A lone phenylalanine, set in a loop just after two lysines, was the most distinctive residue of the site on this target, a DUF2187 domain-containing protein from Lactobacillaceae. All binding effects described here, like the structures behind them, were computed by a predictive model and not measured at the bench.

Target sequence: MAVELKIGDYVAGKKFASLEHDFKGEIEKVYENSVLILIKEFQKADEPIVNEYNHRAVVRKDDAKLIKAAPKPKVVPEKED

Starting antibody Fv: VH: QVQLVQSGAEVKKPGSSVKVSCKASGGYDPAARYSWVRQAPGQGLEWMGGIILALGITNYAQKFQGRVTITADESTSTAYMELSSLRSEDTAVYYCARNGVGQGYEDGPFIWGQGTMVTVSS VL: DIQMTQSPSTLSASVGDRVTITCRASQSIKYYLAWYQQKPGKAPKLLIYKASNLQSGVPSRFSGSGSGTEFTLTISSLQPDDFATYYCQQIYLSPSTFGGGTKVEIK

Co-folded model of the target and the binder:
Amino acid sequence: MAVELKIGDYVAGKKFASLEHDFKGEIEKVYENSVLILIKEFQKADEPIVNEYNHRAVVRKDDAKLIKAAPKPKVVPEKED
Amino acid sequence: QVQLVQSGAEVKKPGSSVKVSCKASGGYDPAARYSWVRQAPGQGLEWMGGIILALGITNYAQKFQGRVTITADESTSTAYMELSSLRSEDTAVYYCARNGVGQGYEDGPFIWGQGTMVTVSS
Amino acid sequence: DIQMTQSPSTLSASVGDRVTITCRASQSIKYYLAWYQQKPGKAPKLLIYKASNLQSGVPSRFSGSGSGTEFTLTISSLQPDDFATYYCQQIYLSPSTFGGGTKVEIK
Repeated sequence: MAVELKIGDYVAGKKFASLEHDFKGEIEKVYENSVLILIKEFQKADEPIVNEYNHRAVVRKDDAKLIKAAPKPKVVPEKED
Repeated sequence: QVQLVQSGAEVKKPGSSVKVSCKASGGYDPAARYSWVRQAPGQGLEWMGGIILALGITNYAQKFQGRVTITADESTSTAYMELSSLRSEDTAVYYCARNGVGQGYEDGPFIWGQGTMVTVSS
Repeated sequence: DIQMTQSPSTLSASVGDRVTITCRASQSIKYYLAWYQQKPGKAPKLLIYKASNLQSGVPSRFSGSGSGTEFTLTISSLQPDDFATYYCQQIYLSPSTFGGGTKVEIK
């Protein structure tokens, strides 16, 4: 089902509307039911639409598949010496 | 159910500016494209420009470049169109309209405001 | 900019006629074309999206076809409620552009 997606995750986004091919990129924002992806990899045929969208796309969370998780914030141990 | 409600009719003098508002009753959707379209009396529809706040884009038709400014305020769920240096040929009904650009948004309903009559006369 | 050329500009027809309206784009817009109906004093009403998809609540006598640069709106059997002005719009690239409109009048 849906993976818990977060800002910085690298994902595969499912094609939609004017984009004719799937694309890949980094999540910039997480909404309740969707994510904003900064498109990093796309098919050349989609370039005019990618430019029209300022290299960004909003897709449903179910249509964004995790490729590489963003690093989690490092927890600093409570041992100051 | 989303509705777009526009500000009321305006009468303006040549050389002045007008700012028309468009409030989304079901909340502003930053991922949607909010467009402004005008129609002079007895004439066709003319796209002026649009904004997609989530994508950080604003686009204008070349005819209006430099005279039109389209903005949005998410906190009030309101989009705005300001047209400056008004001329008599800018007399028209101004519509706001919405469609989506993300997954399924371009397939969603094209929602139109009721229109705002702007009359430019000396 | 993508120019949309709509024809005819005016069309006289009788109830029951088959009506065909054409839009031509100056370059390929694939299937990203919408058709609208507008009556005097009212905002446009969406009829067809993505060239051929009938909007919910629109009578089945309306249909759209075409892709690339040539598109057709067809009314299979004209009804009294269909006397209106019709517009096409490309929503492929900014700036979006409309056709010049087709006024369908009673003969």

Numbering ran sequentially along each chain. Besides the loop carrying Phe16, the target offered a helix with Ile49, Glu52 and Tyr53, and a strand running through Val58 and Arg60. At the start, light-chain Lys30 and Tyr32 met the loop, while heavy-chain Gln103 lay against Phe16 and paired its backbone with Val58. Heavy-chain Arg33, Leu55 and Ile57 and light-chain Tyr92 and Ser94 engaged the helix. Each trial began from the best design so far, called the working design.

The first trial, light-chain Y32W/S94L, was predicted to be harmless but no better, so the starting design stayed. In a shifted pose, tryptophan rested against target Phe16 and Ala17 but lacked tyrosine's hydrogen bond to the Ala17 backbone, and leucine gave up serine's bonds to target Glu52. New heavy-chain contacts may have offset these losses.

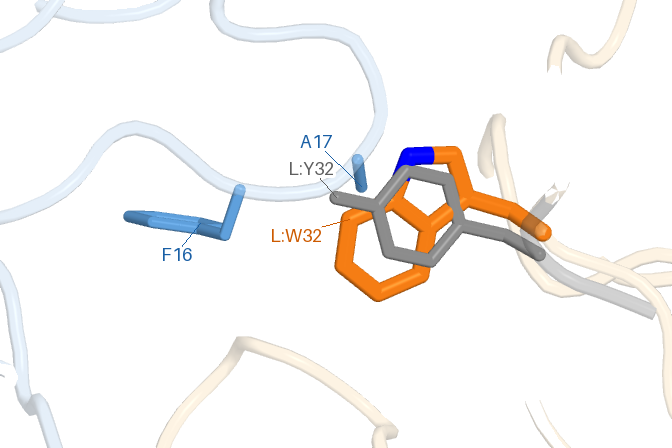
Light-chain Y32W beside target Phe16 and Ala17, with the old binder overlaid on the new pose (old side chain gray, new orange, target blue). The close-ups each come from a single predicted structure, whose polar contacts are dashed; the discussion ignores those that don't recur across predictions.

With heavy-chain I57L/G104S, the modelled interface improved, and this became the working design. Leucine kept isoleucine's contact with target Tyr53, though not Asn54, and serine reached target Phe16, where glycine had made no steady contact. Light-chain Tyr92 also settled against target Ala17 and hydrogen-bonded with Ser18 and Glu20. Fuller coverage of the loop probably helped, but neither swap could be credited alone.

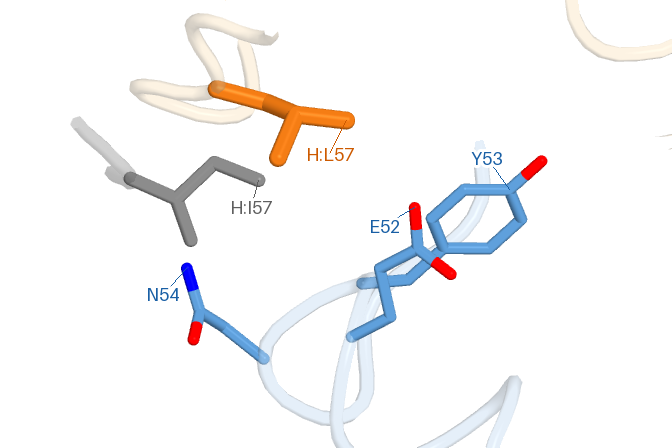
Heavy-chain I57L beside target Glu52, Tyr53 and Asn54.

Heavy-chain Q103W/S104Y with light-chain Y92H underperformed in silico. Tryptophan leaned on target Arg60, but the new tyrosine lost serine's contact with Phe16. Histidine held target Ser18 while giving up Ala17 and Glu20, perhaps because it was shorter than the tyrosine it replaced.

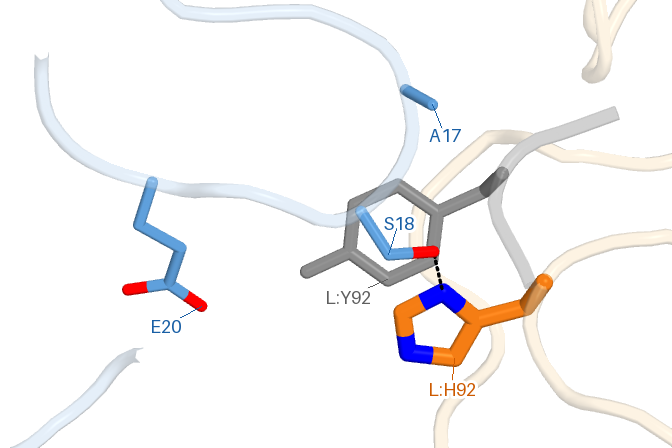
Light-chain Y92H with target Ala17, Ser18 and Glu20.

Heavy-chain V101I/G102I, in CDR-H3, was predicted to be harmful. The isoleucines met target Arg60 and Val58, yet light-chain Tyr92 lost its Ala17 contact, its backbone pairing with Ser18 and its bond to Glu20. Extra packing on the strand apparently came at the loop's expense.

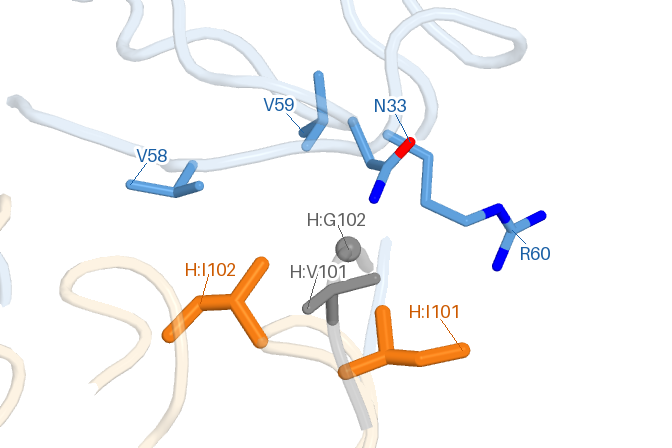
Heavy-chain V101I/G102I near target Asn33, Val58, Val59 and Arg60.

When heavy-chain L57N/G102R was combined with light-chain Y92I, the modelled interface deteriorated. The pose moved, polar asparagine only grazed the target Tyr53 that leucine had rested on, and arginine found no lasting partner. Isoleucine, whose side chain cannot hydrogen-bond, kept none of tyrosine's loop contacts and merely brushed target Ile49.

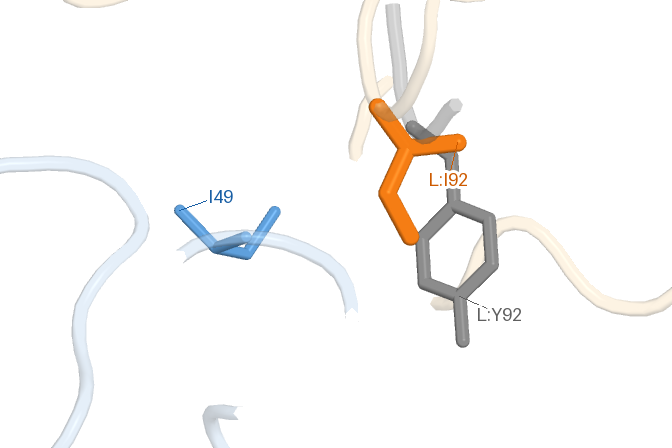
Light-chain Y92I near target Ile49, with the old binder overlaid on the new pose.

Heavy-chain R33Y with light-chain Y32D was predicted to be severely damaging. No reliable complex emerged, so contacts could not explain the result. Arg33 had by then no steady partner, whereas Tyr32 had bonded to the target Ala17 backbone; a short, negative aspartate may have suited a loop bearing Glu20 poorly.

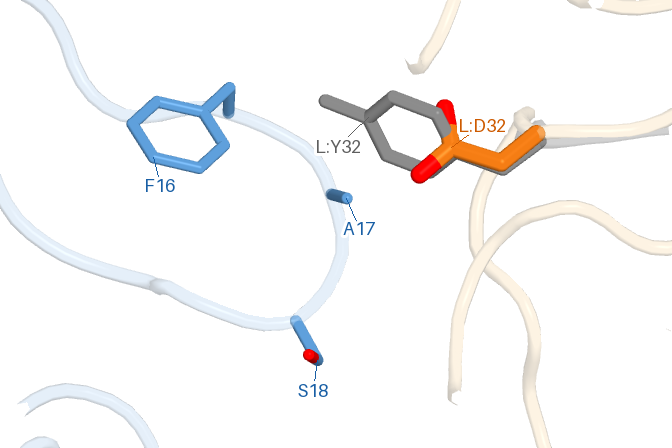
Light-chain Y32D, placed on the earlier pose, with target Phe16, Ala17 and Ser18.

The next trial, heavy-chain S104V with light-chain Y32H, underperformed in silico. Valine, though more hydrophobic than serine, did not keep the contact with target Phe16. Histidine still touched target Ala17 but lost the bond to its backbone, and light-chain Tyr92 lost bonds to Ser18 and Glu20, suggesting a looser hold on the whole loop.

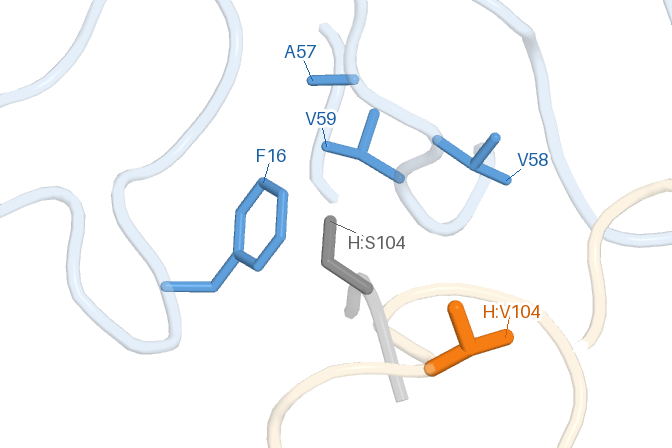
Heavy-chain S104V with target Phe16, Ala57, Val58 and Val59.

Pairing heavy-chain Q103L with light-chain Y92N was predicted to be harmful. Leucine lost even glutamine's faint contacts. Asparagine retained only a backbone bond to target Ser18, so the missing ring and hydroxyl plausibly cost more than a new bond from heavy-chain Glu106 to Ala17 repaid.

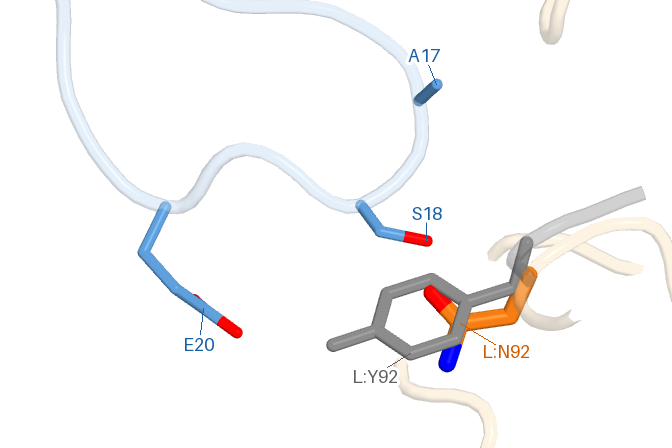
Light-chain Y92N beside target Ala17, Ser18 and Glu20.

After heavy-chain P30F/E106W, the modelled interface deteriorated sharply. Proline had rested on target Tyr31 and glutamate had skimmed Phe16. The large rings may not have fitted, but the variant could not be placed reliably enough to tell.

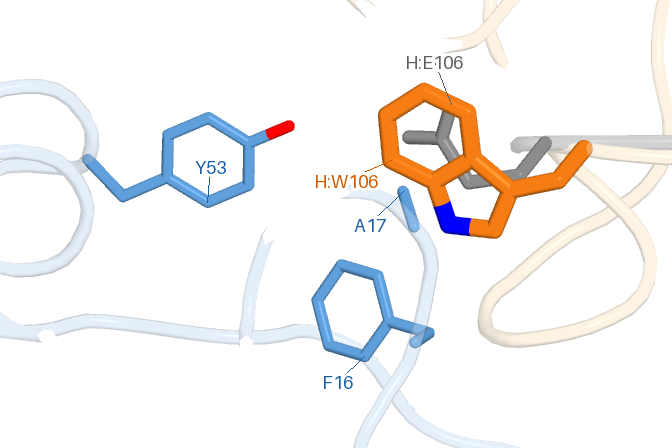
Heavy-chain E106W with target Phe16, Ala17 and Tyr53.

Heavy-chain Y105D with light-chain K30S outperformed the working design in silico and replaced it. Direct contacts explained little: aspartate only grazed target Arg60, where tyrosine had no steady partner, and serine dropped lysine's faint contacts with the loop. Elsewhere, heavy-chain Asn59 gained a hydrogen bond to target Glu52, and light-chain Tyr92 nestled against Glu20. The benefit may have been indirect, or helped by a negative charge near Arg60.

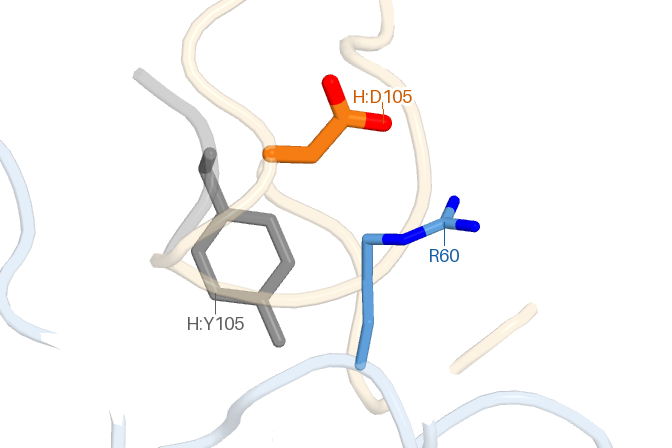
Heavy-chain Y105D near target Arg60, with the old binder overlaid on the new pose.

Heavy-chain P30Y/G102Y was predicted to be highly damaging and yielded no dependable pose. Proline had lain against target Tyr31, with glycine just reaching Val58. Together with the earlier isoleucine and arginine variants, this suggested that position 102 needed glycine's small size or flexibility, although it was never swapped alone.

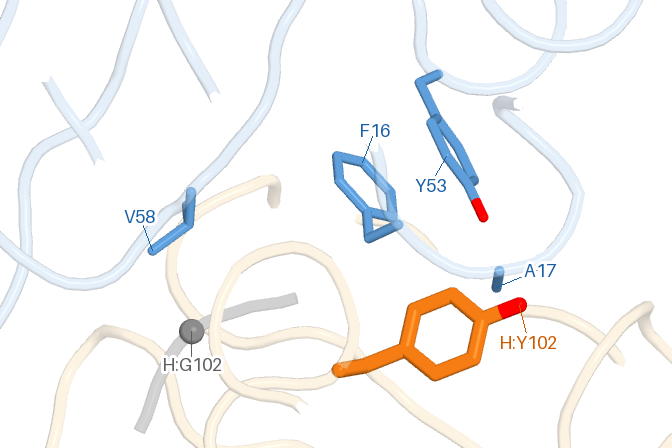
Heavy-chain G102Y, placed on the earlier pose, with target Phe16, Ala17, Tyr53 and Val58.

Heavy-chain A54F with light-chain Y92W underperformed badly in silico. Alanine had sat against target Tyr31, and tyrosine had engaged Ala17, Ser18 and Glu20. Enlarging residues already in contact could have crowded the interface, though the pose was too uncertain to show it.

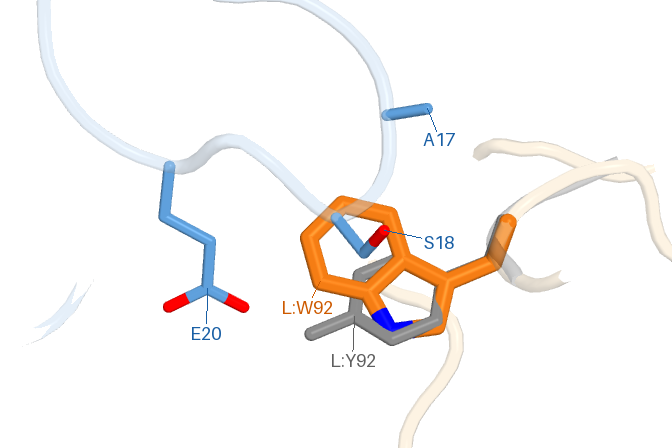
Light-chain Y92W, placed on the earlier pose, with target Ala17, Ser18 and Glu20.

With heavy-chain A54V/L55D and light-chain Y92H, the modelled interface deteriorated greatly, leaving no trustworthy pose. Leu55 had lain along target Arg56, Ala57 and Val58. Burying a charge there would probably be costly, but the other swaps might equally have been responsible.

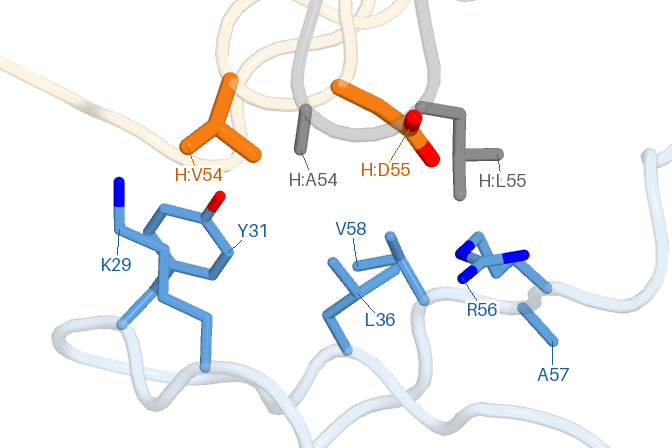
Heavy-chain A54V/L55D, placed on the earlier pose, with target residues including Tyr31, Arg56 and Val58.

Heavy-chain Q103E/E106A with light-chain Y31K was predicted to be strongly advantageous and became the working design. The pose shifted, and position 103 traded its contacts with target Phe16 and Val58 for a salt bridge to Lys15. Alanine tucked against target Ala17, where glutamate had made no steady contact. Heavy-chain Leu55 now reached Phe16, and heavy-chain Arg33 hydrogen-bonded to Tyr53. The new lysine, replacing an unengaged tyrosine, sat near the like-charged target Lys15, so it may have been a passenger.

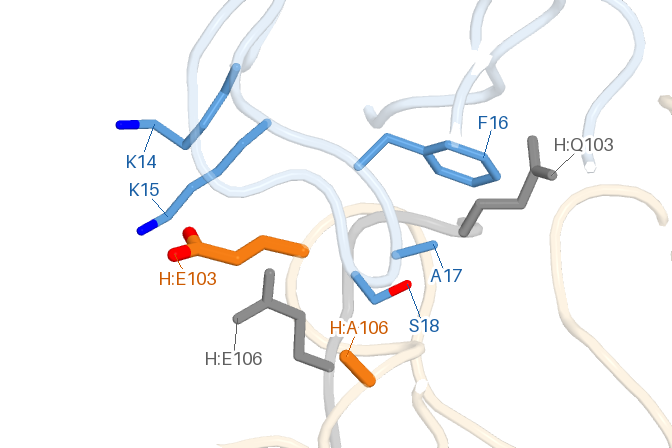
Heavy-chain Q103E/E106A with target Lys14 through Ser18, the old binder overlaid on the new pose.

Light-chain L93R/S94L underperformed by a wide margin in silico. Position 93 lost its packing against target Ile49, position 94 lost its bonds to Glu52, and in the altered pose heavy-chain Leu55 left Phe16. S94L had been tolerated in the first trial, which cast suspicion on the arginine, although the background differed.

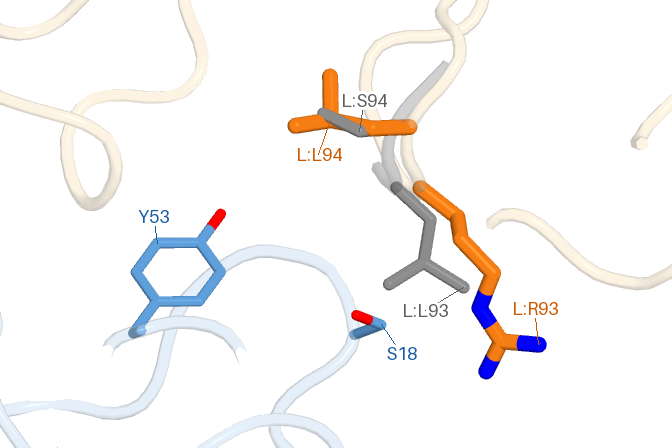
Light-chain L93R/S94L near target Ser18 and Tyr53, the old binder overlaid on the new pose.

Light-chain Y32W/L93R was predicted to be very harmful. Tyr32 had by now bonded to target Glu20 and the backbone of Ser18 and Leu19, whereas tryptophan only brushed Ala17. Arginine again abandoned target Ile49, scarcely reaching Glu52 despite their opposite charges. Y32W, once tolerated, may have had more to disrupt in this pose.

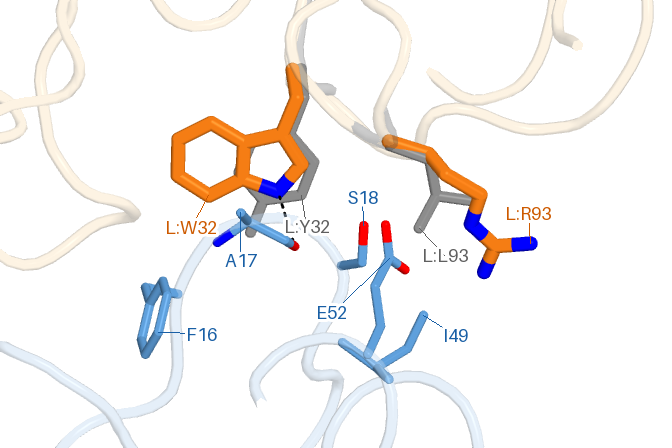
Light-chain Y32W/L93R with target Phe16, Ala17, Ser18, Ile49 and Glu52, the old binder overlaid on the new pose.

Under heavy-chain A32F with light-chain L93R, the modelled interface deteriorated steeply. Phenylalanine, like alanine before it, found no steady partner, while arginine lay against target Ser18 instead of Ile49 in a shifted pose. Losing leucine's hydrophobic contact was a likely common cause across the L93R variants, though none isolated it.

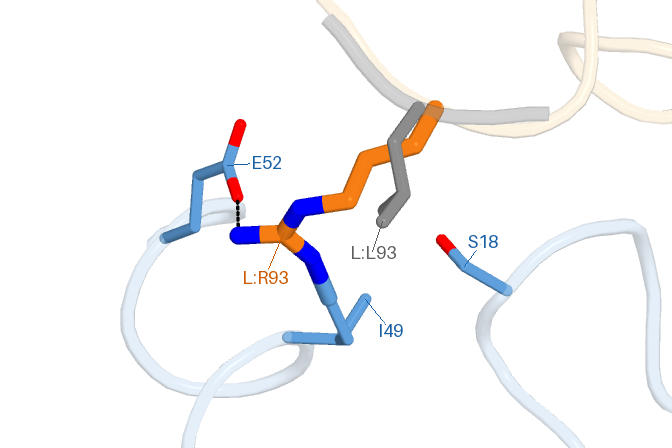
Light-chain L93R with target Ser18, Ile49 and Glu52, the old binder overlaid on the new pose.

The best design overall carried heavy-chain I57L/Q103E/G104S/Y105D/E106A and light-chain K30S/Y31K. It far outperformed the start in silico, with a confidently predicted interface.

Final sequence: VH: QVQLVQSGAEVKKPGSSVKVSCKASGGYDPAARYSWVRQAPGQGLEWMGGIILALGLTNYAQKFQGRVTITADESTSTAYMELSSLRSEDTAVYYCARNGVGESDADGPFIWGQGTMVTVSS VL: DIQMTQSPSTLSASVGDRVTITCRASQSISKYLAWYQQKPGKAPKLLIYKASNLQSGVPSRFSGSGSGTEFTLTISSLQPDDFATYYCQQIYLSPSTFGGGTKVEIK

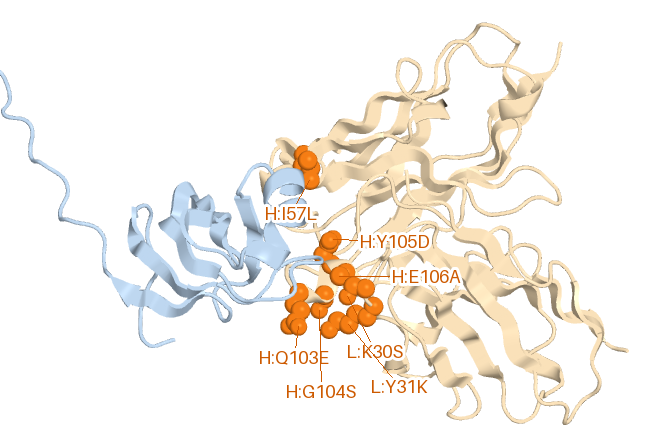
The final complex, with the target pale blue, the binder pale orange and side chains differing from the start as orange spheres.

The predictions favored a binder that held the target's loop, helix and strand together. Hydrophobic packing came from heavy-chain Leu55 against target Phe16, Tyr53 and the strand, heavy-chain Leu57 against Tyr53, and light-chain Tyr92 and Leu93 against Ile49. The loop suited hydrogen-bonding and small residues: light-chain Tyr32 and Ser30 at target Glu20, and heavy-chain Gly102 and Ala106 at Ala17. Acidic side chains answered the positive charges, with heavy-chain Glu103 bridging to target Lys15 and heavy-chain Asp29 to Arg60, while light-chain Ser94 and heavy-chain Arg33 hydrogen-bonded to the helix.

The predictions disfavored designs with added bulk at heavy-chain positions 30, 54 or 102, charged or polar replacements for the interface leucines, or any tested substitute for light-chain Tyr92. Because swaps always came in groups, these preferences remained inferences from combinations.